# Nanobody Recognition of a Mixed-Charge Surface on Bacterial Guanylate Kinase

Lysines and arginines sit close to aspartates and glutamates on this surface, with small nonpolar patches between them. A binder has to place each charge opposite its complement and still cover the greasy ground. The target is bacterial guanylate kinase, the enzyme that passes a phosphate from ATP to GMP. The binder is a nanobody, whose three variable loops (CDR1, CDR2 and CDR3) do most of the reaching. All structures and effects on binding described here are computed predictions from models, not measurements.

Target sequence: MGSLPASGVLVVLSGPSGVGKTAISEKVIERGNYVRAITATTRSPRDGEQDGVDYHFLSREAFEERIGQGGFLEYAEVHGNLYGSPRADIEKQQQQAHAVLLLIDVQGAKTLREQDVDALHVFLEPPGLEELQRRLADRGDETSEEMELRLENARAELEQKNNYDHCVVNDDLEQAADRLVRILEEEWQRRVGQ

Starting nanobody: QVQLQESGGGSVQAGGSLRLSCVASGSTDSINDMDWYRQAPGKQRELVAGINRGGGTDYGDFVKGRFTISRDNAKNTVYLQMDSLKPEDTAVYYCAAEWGPGYPGDDAYWGHGTQVTVSS

Residues are numbered sequentially along each chain, not by an antibody scheme. On the target, the basic residues include Lys21, Arg36 and Arg46, and the acidic ones Glu74, Asp54 and Asp105. Val78, Tyr83, Leu103 and Ile104 supply much of the nonpolar surface. The starting nanobody has no reliable predicted placement here, so its contacts cannot be listed.

## CDR2 and the centre of CDR3

Round one makes two substitutions in CDR2: aspartate in place of Ile51 and phenylalanine in place of Asp58. What the old residues touch is unknown. The pair is less likely to bind, by the model, and the starting design is retained. The new version has no dependable placement either, so contacts cannot explain the result.

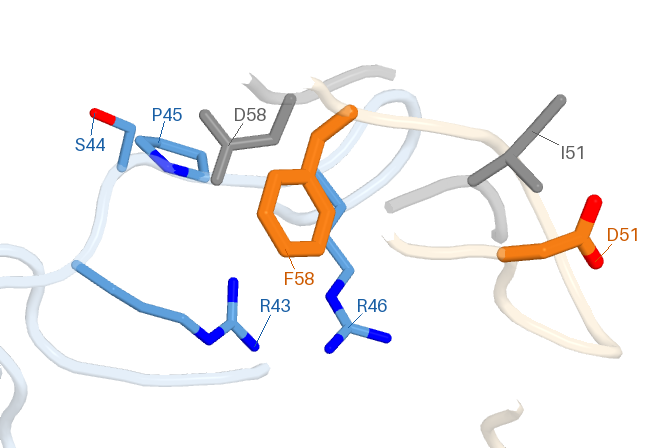
Close-up of aspartate in place of Ile51 and phenylalanine in place of Asp58, with the old side chains gray, the new ones orange and target residues Arg43, Ser44, Pro45 and Arg46 blue. In every panel, a dashed line is a polar contact in that particular model; only those that persist from model to model count as bonds in the text.

Round two puts isoleucine in place of Thr57 in CDR2 and valine in place of Asp106 in CDR3, again without known starting contacts. The combination is predicted to be helpful and becomes the best design so far. Ile57 only grazes the target's Arg46 and Asp47. Val106 lies against Lys21 and Ile104, and its backbone hydrogen-bonds to Lys21. A nonpolar side chain plausibly suits Ile104 better than a charged one, though the two effects are not separated.

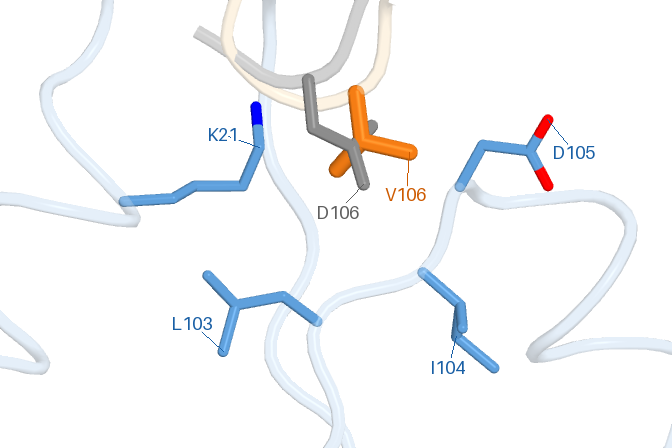
Close-up of valine in place of Asp106, near target residues Lys21, Leu103, Ile104 and Asp105.

Round three tests tryptophan in place of Pro104 and phenylalanine in place of Val106. Pro104 rests on the target's Val78 and Tyr83, while Val106 has the contacts just described. The calculation strongly disfavors the pair, and neither is kept. The model no longer gives a trustworthy placement; two bulky rings may simply be too large for this part of the interface.

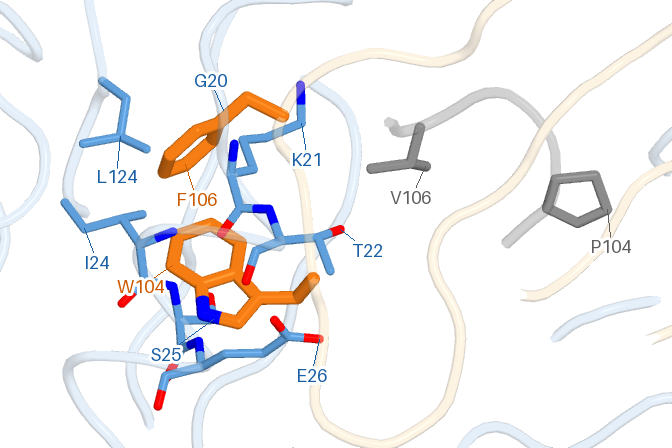
Close-up of tryptophan in place of Pro104 and phenylalanine in place of Val106, laid onto the earlier design's pose, with target residues including Lys21, Thr22 and Ile24.

Round four has one substitution, glutamate in place of Trp99, a CDR3 residue that touches the target's Thr22. It is predicted to be harmless, with essentially no change in affinity, and the tryptophan stays. Glu99 still touches Thr22, which suggests that this contact does not need an aromatic ring.

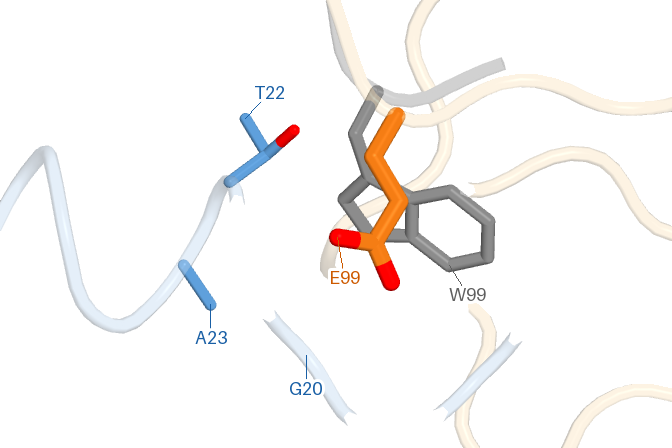
Close-up of glutamate in place of Trp99, near target residues Gly20, Thr22 and Ala23.

## The Glu74 side and the loop flanks

Round five places threonine at position 57, replacing Ile57, and arginine in place of Tyr103. Ile57 has only its slight contact with Arg46 and Asp47. Tyr103 touches Thr39, Glu74, Tyr83, Gly84 and Ile104, and its side chain hydrogen-bonds to Glu74 and to the backbone of Tyr83 and Gly84. The pair is expected to enhance affinity and is carried forward. Thr57 grazes the same two residues as before. Arg103 forms salt bridges with Glu74 and Asp105 and lies against Val78 and Tyr83, so its positive charge probably suits this acidic spot.

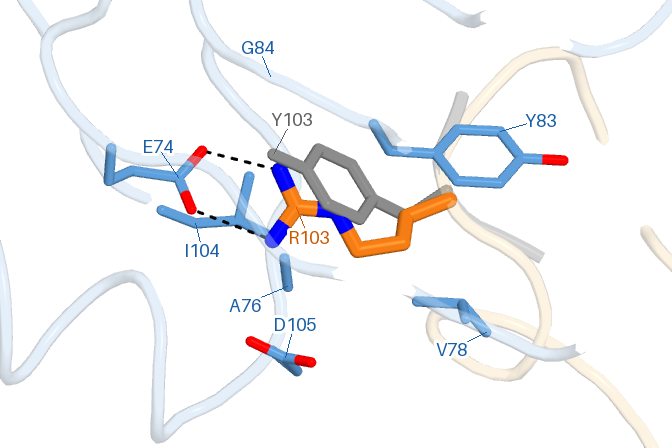
Close-up of arginine in place of Tyr103, near target residues including Glu74, Val78, Tyr83 and Asp105.

Round six combines threonine in place of Asp58, isoleucine in place of Pro101 and phenylalanine in place of Tyr109. Asp58 sits against the target's Arg46, and Pro101 against Arg36 and Tyr55. Tyr109 touches Gly18, and its side chain hydrogen-bonds to that residue's backbone. Together the three are predicted to destabilize the complex, so the previous design stands. Thr58 still meets Arg46 but brings no negative charge to it, a likely cost. Ile101 leaves Arg36 for Asp54 while keeping Tyr55, and Phe109 keeps Gly18 without the hydrogen bond.

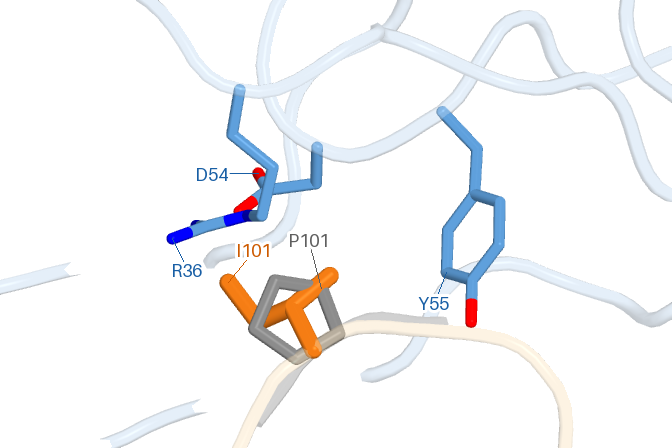
Close-up of isoleucine in place of Pro101, near target residues Arg36, Asp54 and Tyr55.

Round seven introduces asparagine in place of Gly105, which merely brushes the target's Ser17. The substitution is favored by the calculation and joins the best design so far. Asn105 rests on Val78, and its side chain hydrogen-bonds to Asp105 of the target. Nearby, Arg103 gains a hydrogen bond to Ser85 but gives up Val78 and its salt bridge with Asp105. The likely gain is a polar side chain where glycine has none.

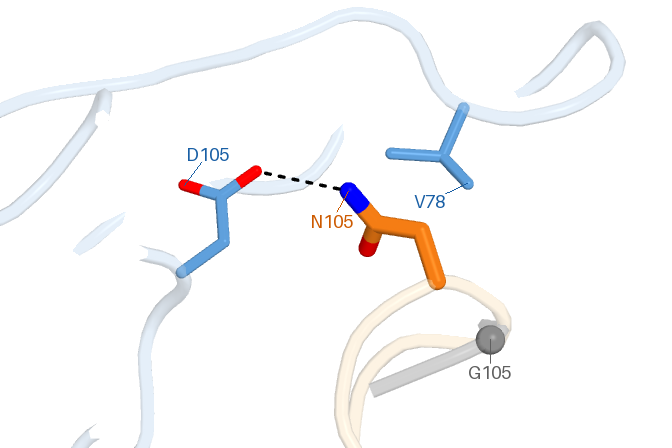
Close-up of asparagine in place of Gly105, near target residues Val78 and Asp105.

Round eight returns to Val106, now against Lys21, Leu103, Ile104 and Asp105, and replaces it with tyrosine. This is expected to reduce affinity greatly, and valine remains. Tyr106 keeps Ile104 and Asp105 and makes a backbone hydrogen bond to Lys21, but it loses Leu103, while Arg103 loses its bond to Ser85. The larger side chain is probably a poorer fit.

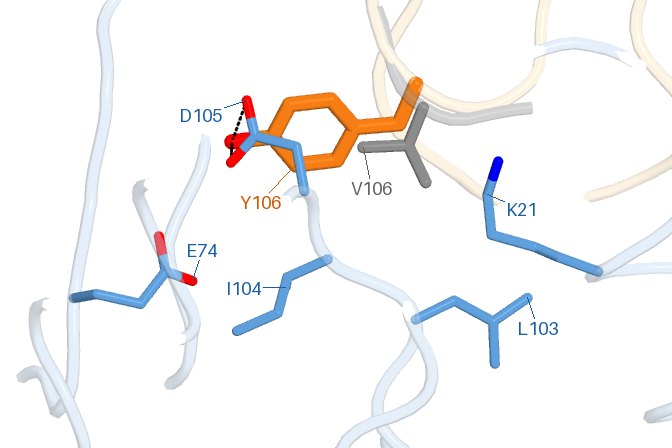
Close-up of tyrosine in place of Val106, near target residues Lys21, Glu74, Leu103, Ile104 and Asp105.

## Arg46 and the base of CDR3

Round nine draws on all three loops: lysine in place of Asp35, valine in place of Ile51 and histidine in place of Gly100. Asp35 forms a salt bridge with the target's Arg46, Ile51 grazes that same arginine, and Gly100 has no lasting contact. By the model, the triple is much less likely to bind, and it is dropped. No dependable placement remains to inspect. Lysine would set a positive charge facing Arg46, a plausible source of repulsion, but the three effects cannot be told apart.

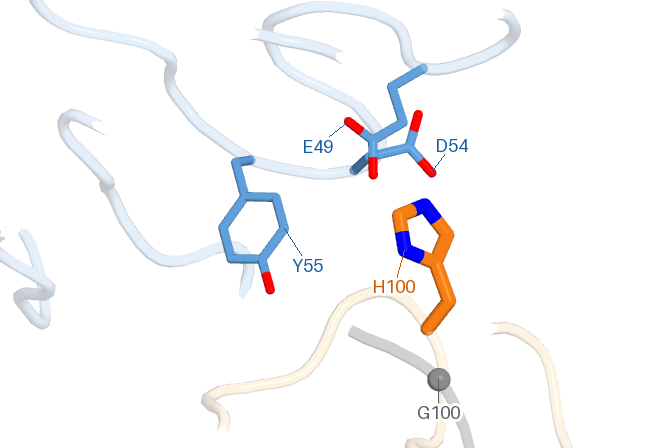
Close-up of histidine in place of Gly100, near target residues Glu49, Asp54 and Tyr55.

Round ten pairs tyrosine in place of Asp58, which lies against Ser44 and Arg46, with threonine in place of Val106, whose four contacts are unchanged. The two are predicted to be strongly harmful, and the best design so far is untouched. Tyr58 hydrogen-bonds to Arg46 and lies against it. Thr106 has a backbone hydrogen bond to Lys21 and meets Ile104 and Asp105, but not Leu103. Asp35 also loses its salt bridge with Arg46. Removing the negative charge at position 58 may weaken the hold on that arginine.

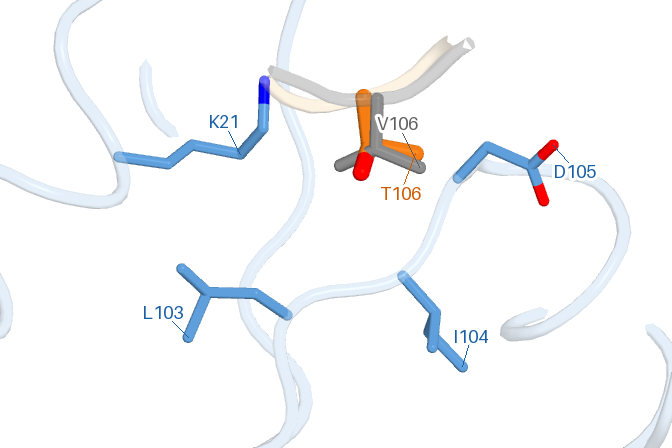
Close-up of threonine in place of Val106, near target residues Lys21, Leu103, Ile104 and Asp105.

Round eleven places isoleucine in place of Glu98, at the start of CDR3, where the glutamate has no lasting contact with the target. It is predicted to stabilize the complex and is carried forward. Ile98 does not touch the target either. Elsewhere, the backbone of Pro101 gains a hydrogen bond to Arg36, and Arg103 reaches Thr39 and Gly84. Any benefit is therefore indirect, and the contacts do not show how it arises.

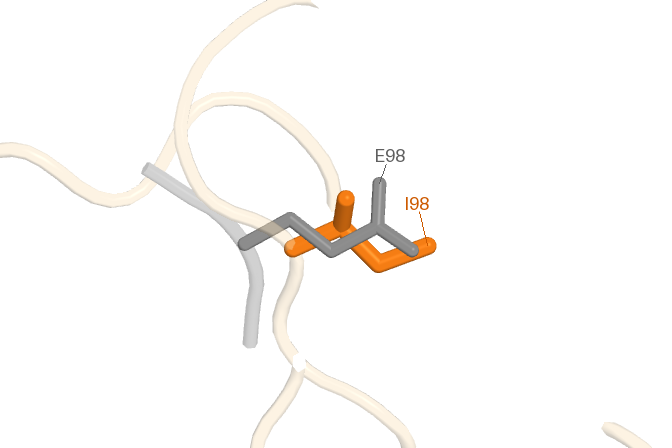
Close-up of isoleucine in place of Glu98, with no target residue close enough to be drawn.

## Arg103 and its neighbours

Round twelve offers lysine in place of Arg103 and serine in place of Asn105. Arg103 touches Thr39, Tyr83 and Gly84, with a salt bridge to Glu74 and a hydrogen bond to Ser85. Asn105 lies against Val78 and hydrogen-bonds to the target's Asp105. The calculation heavily disfavors the pair, and both old residues stay. Lys103 keeps Glu74 and Tyr83 but loses the rest, and Ser105 only skims Val78 and Asp105. Shorter reach at position 105 is one likely factor; charge alone does not seem to be enough at 103.

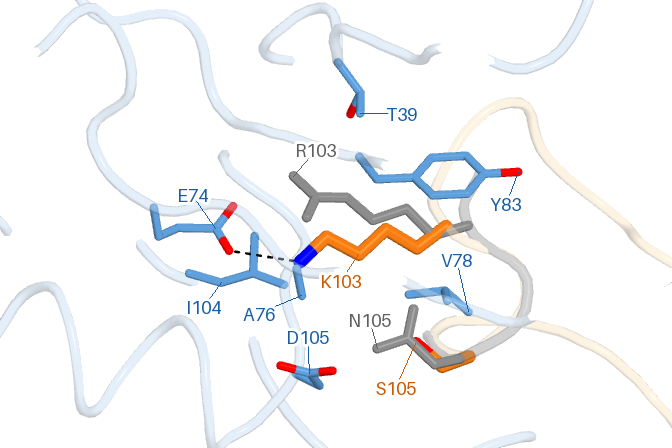
Close-up of lysine in place of Arg103 and serine in place of Asn105, near target residues including Glu74, Val78, Tyr83 and Asp105.

Round thirteen tries tyrosine in place of Arg103, with its contacts as above, and aspartate in place of Val106, which touches Leu103 and Ile104 and has a backbone hydrogen bond to Lys21. A large loss of affinity is expected, so the pair is set aside. The model offers no reliable placement. Losing the positive charge opposite Glu74 is a plausible contributor.

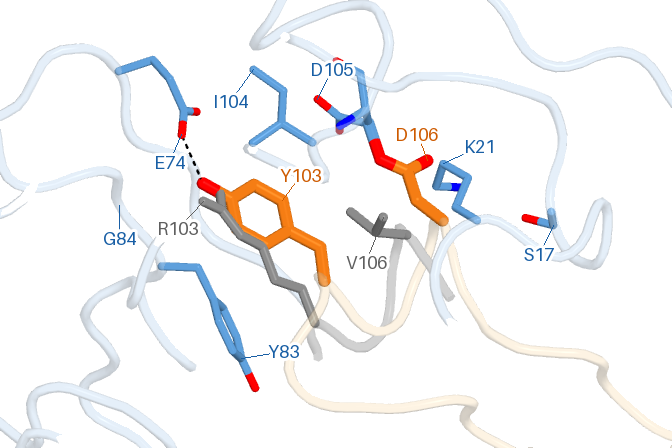
Close-up of tyrosine in place of Arg103 and aspartate in place of Val106, near target residues including Lys21, Glu74, Tyr83 and Ile104.

Round fourteen joins proline in place of Trp99, tyrosine in place of Arg103 and alanine in place of Asn105. The old residues touch, in turn, Thr22; the Glu74 group; and Val78 with Asp105. This trio is also predicted to be severely harmful and goes no further. Pro99 still meets Thr22. Tyr103 moves to Lys21, Thr22 and Leu103, with a side-chain hydrogen bond to the backbone of Lys21. Ala105 touches Val78 and Tyr83 but cannot hydrogen-bond to Asp105 through its side chain. Glu74 is left without its salt bridge, a probable cost.

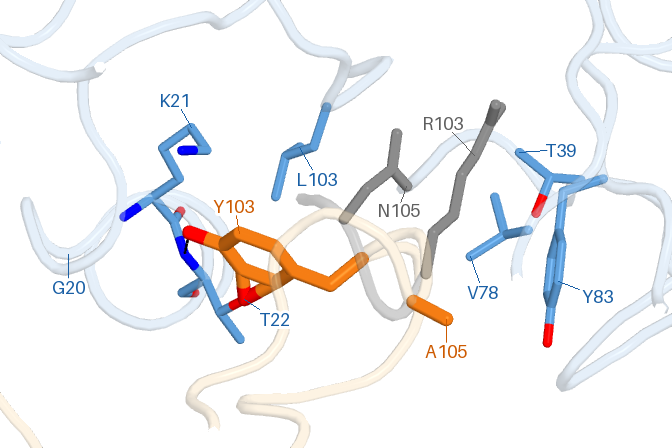
Close-up of tyrosine in place of Arg103 and alanine in place of Asn105, near target residues including Lys21, Thr22, Val78 and Tyr83.

## The Asp54 edge and the CDR2 base

Round fifteen brings asparagine in place of Ser30 in CDR1, glutamate in place of Trp99 and arginine in place of Pro101. Ser30 has no lasting contact, and Trp99 touches Thr22. Pro101 lies against Asp54 and Tyr55, with a backbone hydrogen bond to Arg36. The set is more likely to bind, by the model, and becomes the best design so far. Asn30 lightly meets Ala23 and Glu26, and Glu99 keeps Thr22. Arg101 keeps Asp54 and Tyr55 and adds a salt bridge with Asp54, a natural match of charges. Binder Asp107 now pairs with Arg36. The shares of the three substitutions remain unresolved.

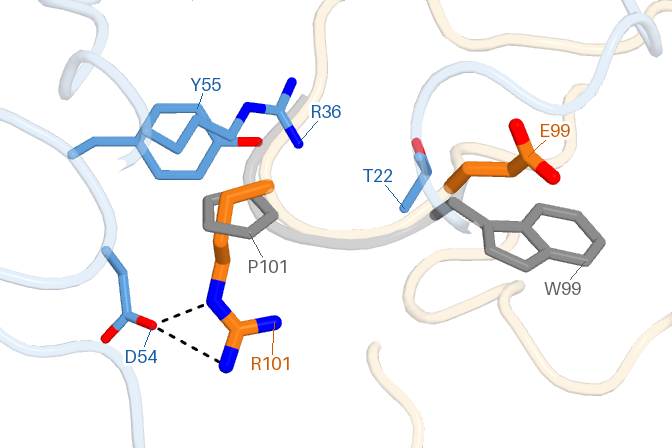
Close-up of glutamate in place of Trp99 and arginine in place of Pro101, near target residues Thr22, Arg36, Asp54 and Tyr55.

Round sixteen substitutes phenylalanine in place of Ile51, which grazes Arg46 from CDR2. The change is predicted to be very harmful, and isoleucine is kept. Phe51 grazes Arg46 just as before, and the only listed loss is Arg103's contact with Thr39. The contacts do not account for so large an effect, though the bigger ring may fit poorly.

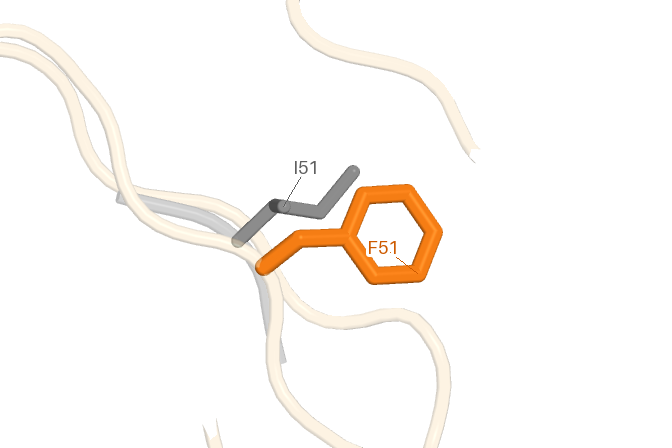
Close-up of phenylalanine in place of Ile51, with no target residue close enough to be drawn.

## The resulting interface

The best design overall is the one from round fifteen. It is predicted to bind far better than the starting nanobody, and its modelled placement is confident.

Final nanobody: QVQLQESGGGSVQAGGSLRLSCVASGSTDNINDMDWYRQAPGKQRELVAGINRGGGTDYGDFVKGRFTISRDNAKNTVYLQMDSLKPEDTAVYYCAAIEGRGRPNVDAYWGHGTQVTVSS

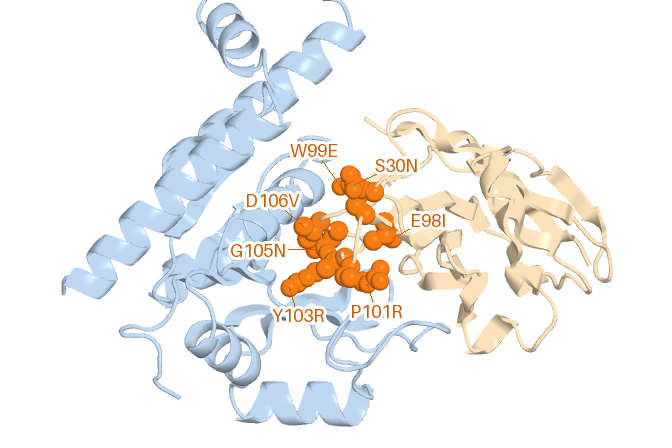
The whole final complex, with the target pale blue, the binder pale orange and the side chains that differ from the start shown as orange spheres.

## What this target wants from a binder

The predictions favor a CDR3 that carries most of the interface. Position 103 wants arginine, which pairs with Glu74 and also reaches Thr39, Tyr83, Gly84 and Ser85; lysine and tyrosine fare worse there, always alongside other substitutions. Position 105 favors asparagine, which meets both Val78 and Asp105. Position 106 favors compact, nonpolar valine beside Ile104. Tyrosine alone is strongly disfavored there, and phenylalanine, threonine and aspartate fail only in combinations. Pro104 covers Val78 and Tyr83, and arginine at 101 suits Asp54, although its own contribution is not isolated.

Around Arg46, the predictions favor negative charge: Asp33 and Asp35 form salt bridges with it, and Asp58 lies against it. Every set that replaces Asp58 is disfavored, though never as a single change. Asp33 also sits near Glu49, an unfavorable pairing of like charges.

Position 99 tolerates either tryptophan or glutamate against Thr22. Positions 51 and 98 matter despite little or no direct contact: isoleucine is favored at both, for reasons the contacts leave open. The main things to avoid are bulky rings at 51 and 106, positive charge facing Arg46, and loss of the arginine opposite Glu74.